# Substitutions in a minibinder against an archaeal RelE/ParE family toxin

The surface covered by the binder combined helical segments, a short strand and neighbouring loops of the target, an archaeal type II toxin-antitoxin system toxin of the RelE/ParE family. The binder had 87 residues.

Target sequence: MFEFDLSDKFRKTLIKLSKKDPIIARAINRKIKEIINRSEEEIHIYKNLMHGLKNLKRVHITEWLIMTFEVDLENKIILFTNIASRDDVYKRK

Starting binder: KEIRYEDVDYEDYTFEELLEVLKEMSKKDLALFIYLTVEDIEGFDEFYEKAKNFAKNPEKISLKEILEFAEEFFKKVFEKLEELKKQ

Predicted starting complex, target first:
Amino acid sequence: MFEFDLSDKFRKTLIKLSKKDPIIARAINRKIKEIINRSEEEIHIYKNLMHGLKNLKRVHITEWLIMTFEVDLENKIILFTNIASRDDVYKRK
Amino acid sequence: KEIRYEDVDYEDYTFEELLEVLKEMSKKDLALFIYLTVEDIEGFDEFYEKAKNFAKNPEKISLKEILEFAEEFFKKVFEKLEELKKQ
């Protein structure tokens, strides 16, 4: 099981979503549980957000909502970085 | 109540249990569940075009056909996870 943390951005978004849409909040929490319970071998099953970014991964929460996370295999820690629409995840600078 | 794709995590089930859960889903939610799983995990590109087409036009595909596809896909997903556990 990985240790984990939530970025400030992630935490703020999750709080907002928990108030507006508890079904989506539960789906996010379920997916976090799935990801942190992966072995170091299994964690590679998740696709990277972009080619060449080996440690920054993404999963869908809904058809339109993506969660991103960084994996530190050396320290066995996962940082959950963002929850955003598919368009916003790729367009932000 | 029908089971929504947002509520299903294939990791909560054995393969046989998952197949029973999938039978409780609408064609639309089942098609989305498969497609989003293919989108999230590595190594299943061979399933991509058919999964995408099922999600785009679920009404044109029979429930039997979607369930057979889901069975084939998730069998391979569970096999891959078992292989990874051996490493």

All structures and binding outcomes described here came from computation rather than experiment. At each step, a script made substitutions in the best design so far, called the parent, and the variant was compared with it. Substitutions always refer to the binder.

## The N-terminal loop and helix 2

Step 1 combined E11H and E39D. In the binder's N-terminal loop, E11 had touched target E34 and formed a salt bridge with target R38. In helix 2, E39 had lain against target H60, its backbone hydrogen-bonded to target K47 and R58. Predicted binding placed the variant about level with the parent, which was retained. H11 only touched and hydrogen-bonded to R38, while D39 added salt bridges to K47 and R58, so a loss and a gain may have cancelled.

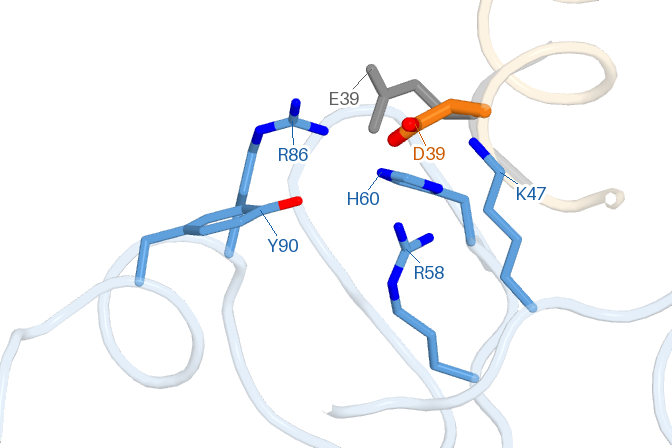
E39D beside target K47, R58, H60 and R86, with the old side chain gray, the new one orange and target residues blue. Here and below, any dashes link polar atoms that lie close in one sampled model; the description keeps to bonds found in a majority of the models.

Step 2 made E6R, at a loop residue that had only grazed target A27, R30, I61 and T62. Under this substitution, predicted affinity fell sharply. R6 touched target I23 and made a backbone hydrogen bond to target R30, but binder E11 lost its packing against target R38. A positive charge may have been ill suited to a largely nonpolar patch bordered by R30.

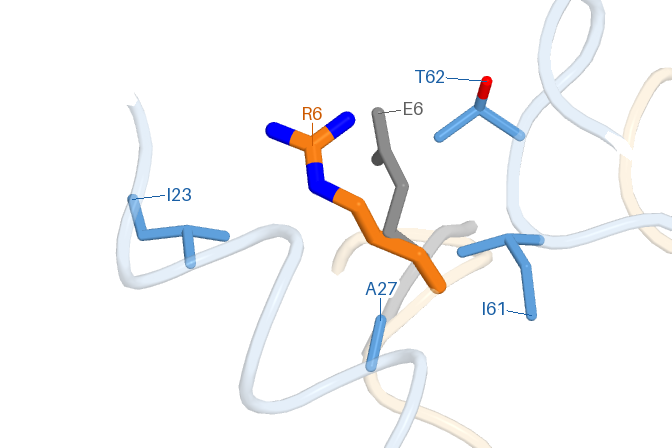
E6R with target I23, A27, I61 and T62.

Step 3 paired L36D in helix 2 with L84V in helix 4. L36 had rested against target H60 and E63, and L84 against target E42. With both present, modelled binding appeared greatly diminished. The binder could not be placed reliably, so no new contacts could be read. An aspartate near E63 may have been repelled, although the shorter valine could also have contributed.

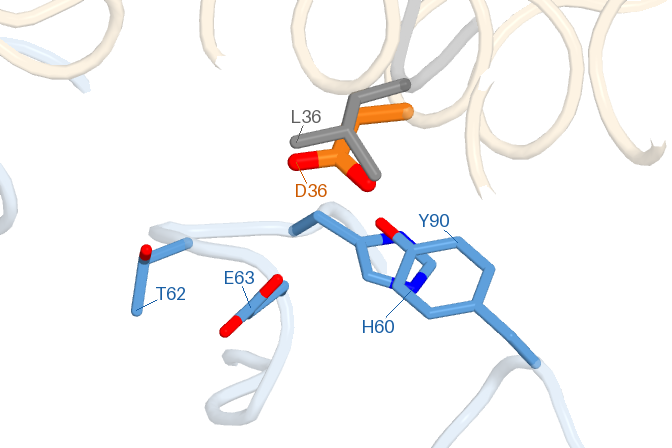
L36D with target H60, T62, E63 and Y90.

Step 4 made Y10F, removing the hydroxyl from a loop tyrosine in marginal contact with target E34 and R38. The binder's predicted hold became much looser. F10 only brushed R38, and binder E11 lost both its packing and its salt bridge there. The hydroxyl may have helped position the loop against this charged surface.

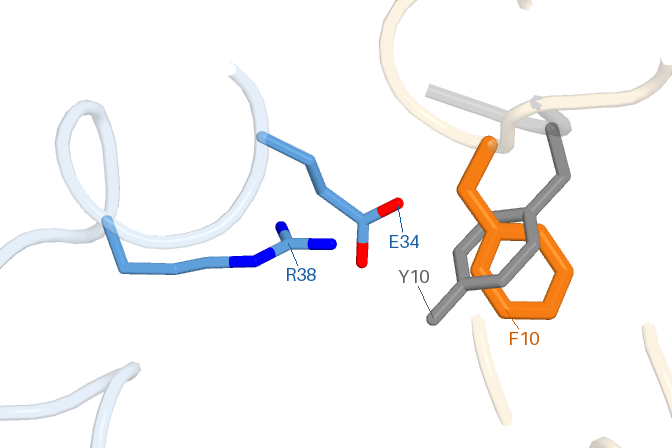
Y10F with target E34 and R38.

Step 5 combined E6Y, at the position grazing target A27, R30, I61 and T62, with I41L, just past helix 2, where the isoleucine had touched target I45. In silico, affinity improved, and the variant became the parent. Y6 lay against target I23, I24 and T62 and made a backbone hydrogen bond to target R30, while L41 reached target Y46 as well as I45. Both plausibly buried more nonpolar surface, but their contributions were not separated.

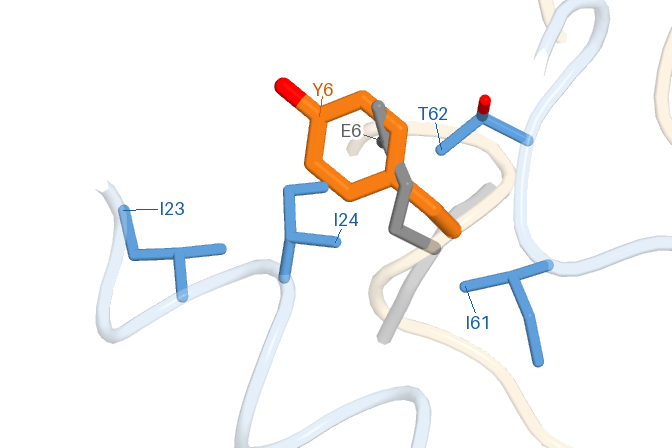
E6Y with target I23, I24, I61 and T62.

## Helix 4 and the target helix around I45

Step 6 paired D12R, at a loop residue scarcely touching target R30, with L81D, where the helix 4 leucine had leaned on target I45. Predicted binding placed the variant far below the parent. R12 only skimmed target E34, and D81 traded I45 for a salt bridge with target R38. Binder D9 moved from target R30 to a salt bridge with K31, and binder E42 lost its packing against I45. The new ion pairs apparently did not offset the lost contacts, though neither substitution could be blamed alone.

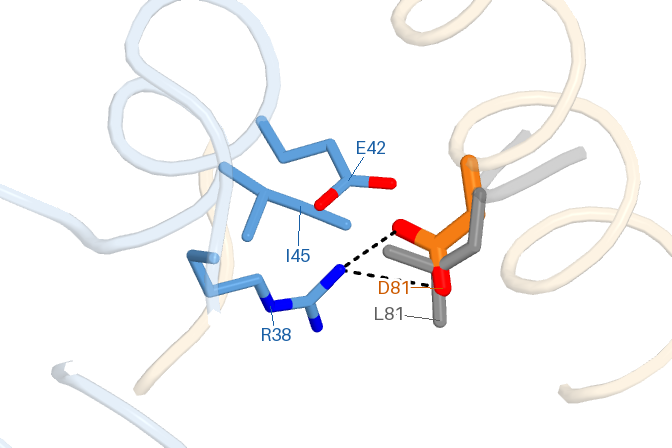
L81D with target R38, E42 and I45.

Step 7 made L81V and L84M, replacing the leucines that had touched target I45 and E42, respectively. Under this pair, computed affinity dropped steeply. The binder shifted, and neither new residue kept a stable contact. Binder Y6 also left target I24 and T62, and binder E42 lost its packing against I45. Side-chain shape in helix 4 therefore seemed to matter, since both replacements were still hydrophobic.

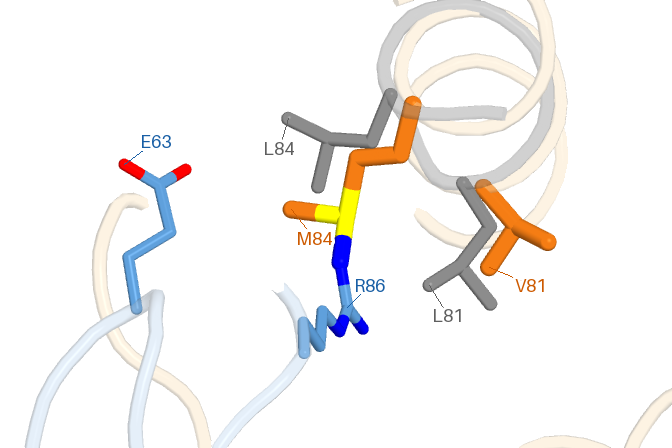
L81V and L84M with target E63 and R86, the old binder superimposed on the new pose.

## The target strand and its flanking loops

Step 8 combined D40N with Q87N, at a C-terminal residue that had hardly met target E41. At the end of helix 2, D40 had formed a salt bridge with target R58, touched V59 and H60, and hydrogen-bonded to the K47 backbone and to both backbone and side chain of H60. With these substitutions, predicted binding appeared much weaker. N40 kept the packing and the bonds to the target backbone, but lost the salt bridge and the bond to the H60 side chain. Binder E39 paired with R58 instead, while binder Y6 and L32 lost target T62 and E63, respectively. Because N87 remained peripheral, the missing carboxylate was the likelier cause.

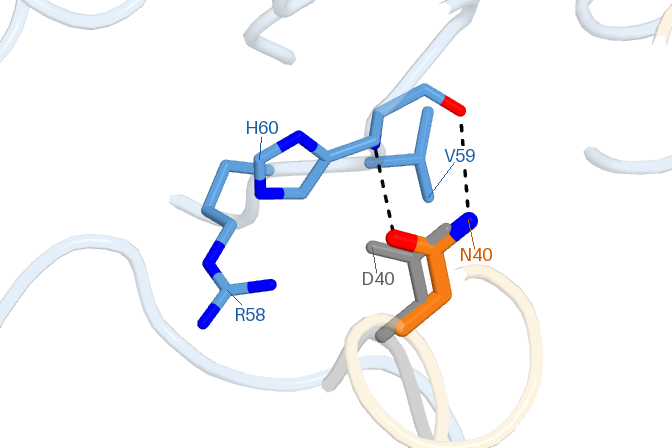
D40N with target R58, V59 and H60.

Step 9 paired D7Q, at a loop residue on the fringe of target I23 and R30, with D40I, again replacing the aspartate bonded to target K47, R58 and H60. The modelled hold on the target was far looser. No dependable binding arrangement emerged. An isoleucine side chain cannot accept hydrogen bonds, which probably mattered at this polar site, although D7Q was not tested alone.

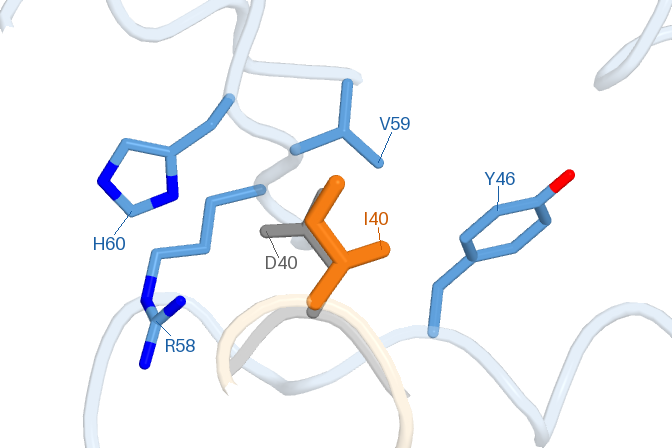
D40I with target Y46, R58, V59 and H60.

Step 10 made Y5E. The loop tyrosine had rested on target T62 and hydrogen-bonded to the backbone of target E63. In silico, affinity declined markedly relative to the parent. E5 made no lasting contact with the target. Glutamate probably lacked the ring surface and the hydrogen-bond donor this site required, and its charge would not suit the nearby E63.

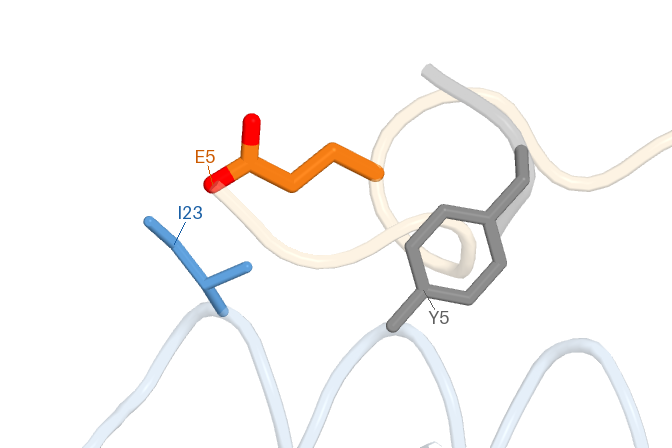
Y5E with target I23, the old binder superimposed on the new pose.

Step 11 combined L36E and E39D. L36 had touched target H60 and E63, while E39 had by now added a salt bridge with target R86 to its contacts with K47, R58 and H60. Predicted binding put the variant well below the parent. E36 touched target H60 and T62 and hydrogen-bonded to the E63 backbone. D39 formed salt bridges with K47, R58 and R86, but binder V38 lost its backbone bond to K47. Since E39D had been tolerated in step 1, an acid at position 36, close to E63, was the likelier liability.

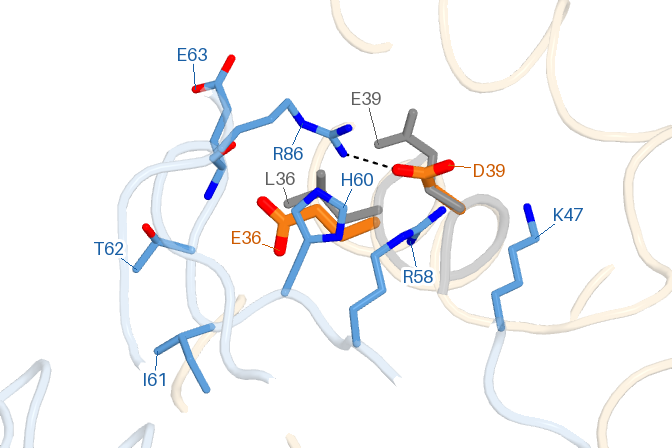
L36E and E39D with target K47, R58, H60, T62, E63 and R86.

## The charged face around target R30 to R38

Step 12 paired D9E with D45Y. In the loop, D9 had touched target R30 and sat near the like charge of target E34, while D45 in helix 3 had only grazed target K47. Under this pair, predicted affinity went down sharply. The complex could not be modelled with confidence, leaving no contacts to explain the result.

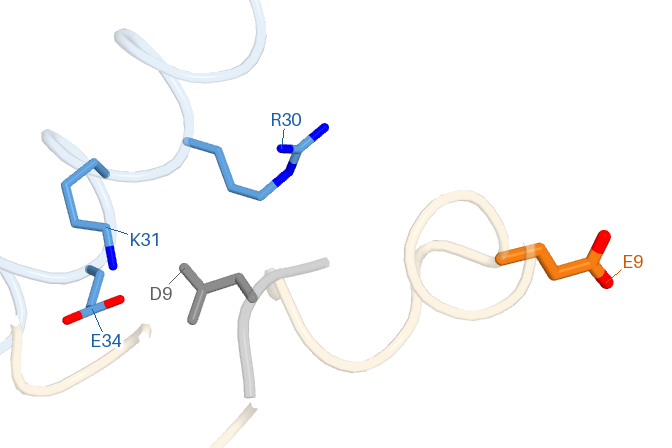
D9E with target R30, K31 and E34, the variant superimposed on the earlier design's pose.

Step 13 combined E11S and E39D. E11 had touched target E34 and paired with R38, and E39 had contacted target K47, R58, H60 and R86. In their presence, modelled binding appeared enhanced, and the variant became the parent. S11 touched and hydrogen-bonded to E34, D39 formed salt bridges with K47, R58 and R86, and binder D9 paired with target K31. Binder V38 lost its bond to K47, and binder E42 its packing against target I45. Serine may have relieved repulsion from E34 while aspartate fitted the basic cluster, but E39D had brought no net gain with other partners, and neither substitution was isolated.

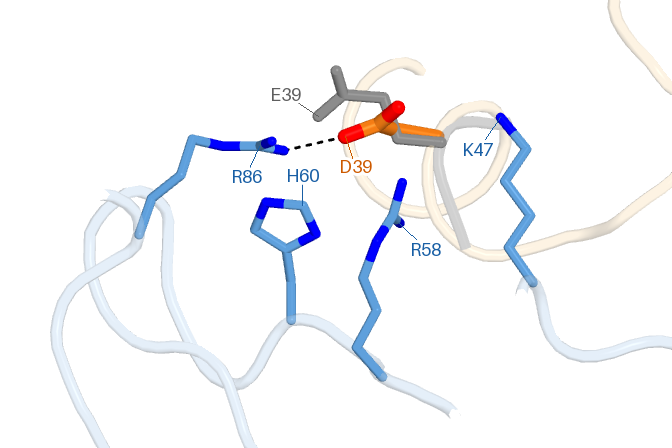
E39D with target K47, R58, H60 and R86.

Step 14 made D7E, lengthening a side chain that had only skirted target I23 and R30. The predicted hold became tighter, and this variant was carried forward. E7 itself remained marginal. Elsewhere, binder Y10 gained a hydrogen bond to target E34 as S11 lost its own, binder E42 regained its packing against target I45, and binder L81 reached target E42. The benefit was probably indirect, through a small adjustment in how the binder sat.

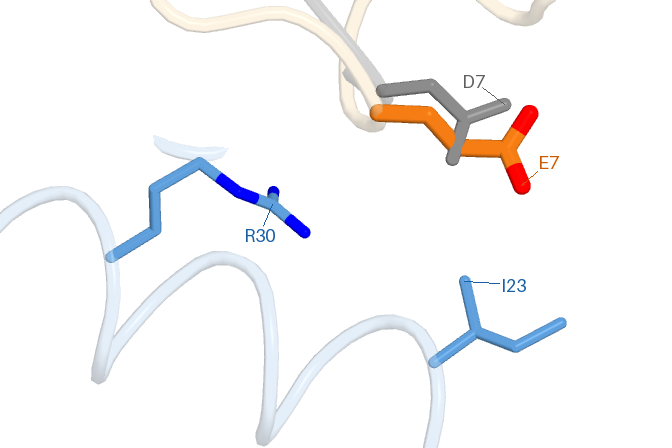
D7E with target I23 and R30.

Step 15 paired S11K with L32V in helix 2. S11 had touched target E34, and L32 target E63. In silico, affinity declined relative to the parent. V32 kept its contact, while K11 reached target E34, N37 and R38, bringing its positive charge close to the arginine. Binder Y6 exchanged target I24 and T62 for A27, and binder D9 lost its salt bridge with target K31. Repulsion from R38 may have displaced the loop, though L32V could have contributed.

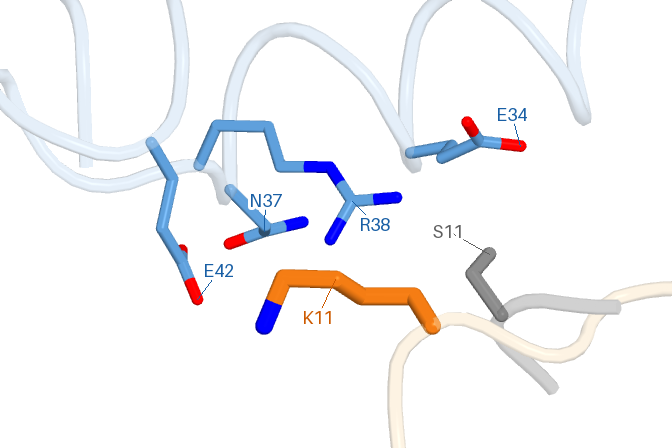
S11K with target E34, N37, R38 and E42.

## The target segment from I45 to K47

Step 16 made K80L, at a helix 4 residue in faint contact with target I45. Predicted binding placed the variant roughly level with the parent, and it was not kept. L80 came no closer to a firm contact, and binder Y10, L41 and F44 lost interactions with target E34, Y46 and I45, respectively. The position was probably too peripheral for a hydrophobic side chain to help.

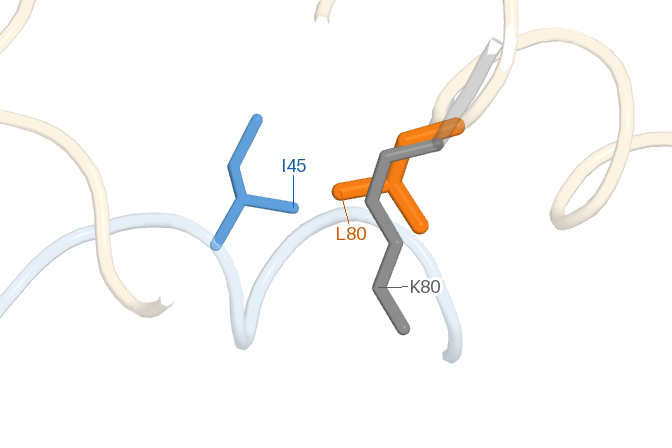
K80L with target I45.

Step 17 combined D40E and E42L. In this parent, D40 had touched target V59 and H60 and hydrogen-bonded to K47 and H60. Binder E42, in the following loop, had lain against target I45 and K47 with a backbone bond to I45. Under these substitutions, computed affinity held about steady, and the parent stayed. E40 kept its bonds to the target backbone and paired with target K31, though it approached the like charge of E34. Binder D39 took over the hydrogen bond to H60 but lost its salt bridge with K47. L42 preserved the contacts of the glutamate, suggesting that they did not depend on charge.

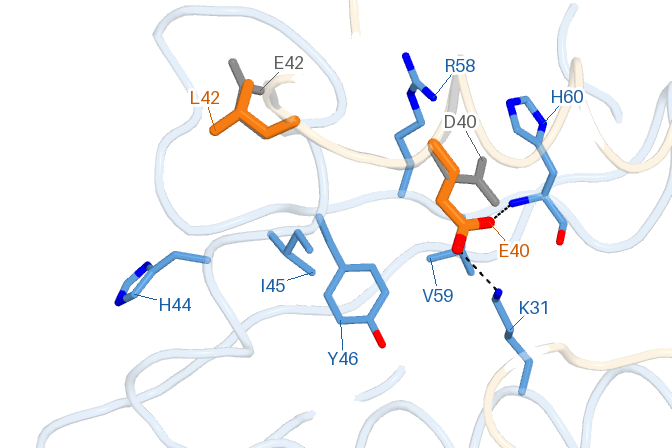
D40E and E42L with target K31, I45, Y46, R58, V59 and H60.

Step 18 paired E42W with L81E. Binder E42 had contacted target I45 and K47, and L81 had touched target R38, E42 and I45. With both present, predicted binding appeared essentially unaffected, so the parent was retained. W42 kept its backbone bond and packing with I45 but left K47. E81 exchanged the leucine's contacts for a salt bridge with R38, and binder D9 paired with target R30. Unlike the aspartate in step 6, this acid was tolerated, perhaps because it was longer or because the tryptophan covered I45.

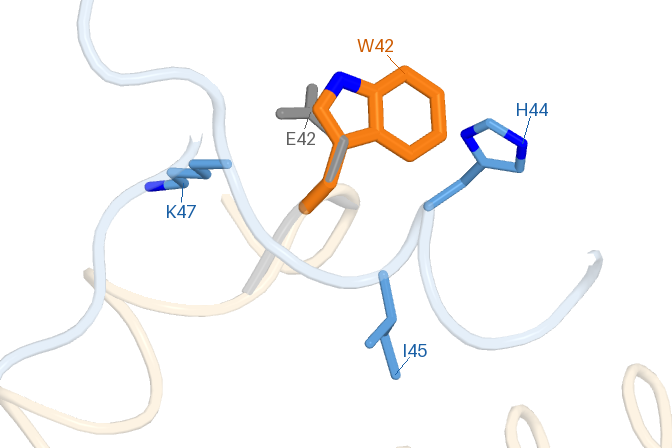
E42W with target H44, I45 and K47.

## The patch between target I23 and E63

Step 19 combined Y5R and Y6V. Y5 had touched target T62 and bonded to the E63 backbone, and Y6 had covered target I23, I24 and T62. The binder's predicted hold was much looser. R5 only brushed T62 and E63, and V6 made just a backbone hydrogen bond to target R30. Binder R4 reached I23, but this apparently could not replace the two rings.

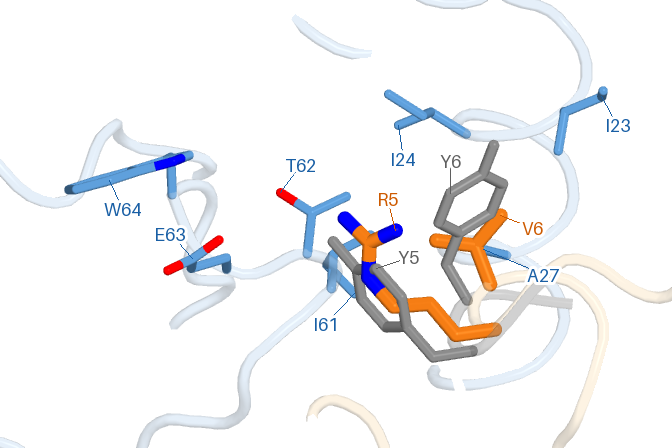
Y5R and Y6V with target I23, I24, A27, I61, T62 and E63.

## The resulting design and the target's preferences

The best design was the step 14 variant, carrying E6Y, D7E, E11S, E39D and I41L. Its interface was modelled with confidence, and its predicted binding was far better than that of the starting binder.

Final binder: KEIRYYEVDYSDYTFEELLEVLKEMSKKDLALFIYLTVDDLEGFDEFYEKAKNFAKNPEKISLKEILEFAEEFFKKVFEKLEELKKQ

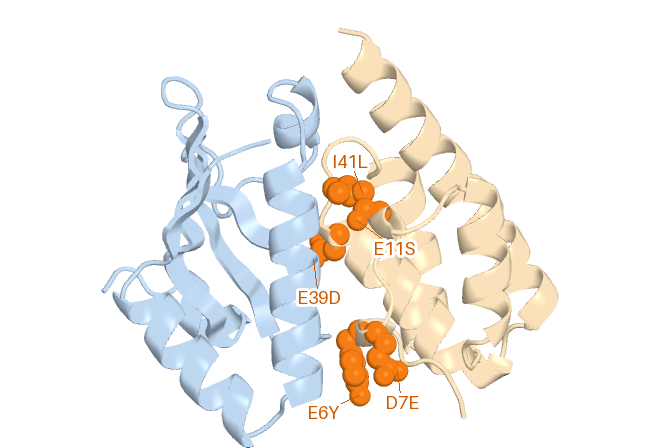
The whole final complex, with the target pale blue, the binder pale orange and side chains that differ from the start as orange spheres.

The predictions favored tyrosines at binder positions 5 and 6, covering target I23, I24 and T62 and bonding to the E63 backbone. Against the charged face, they favored the hydroxyl of binder Y10 near target E34 and R38, glutamate over aspartate at position 7, and, less certainly, a small polar residue at 11. The basic cluster of target K47, R58 and R86, together with H60, was best met by carboxylates at binder positions 39 and 40.

The favored design also had leucines at 32 and 36 by target E63, at 41 against target I45 and Y46, and at 81 and 84 along the target helix bearing E42, although these were changed only in pairs. Binder position 42 accepted varied side chains while its backbone bond to I45 persisted, position 81 tolerated glutamate alongside W42, and leucine at 80 added nothing.

The predictions argued against charged residues at binder position 5, arginine at 6 and phenylalanine at 10. On the weaker evidence of paired substitutions, they also disfavored lysine at 11, acids at 36, loss of the carboxylate at 40, and aspartate or valine at 81.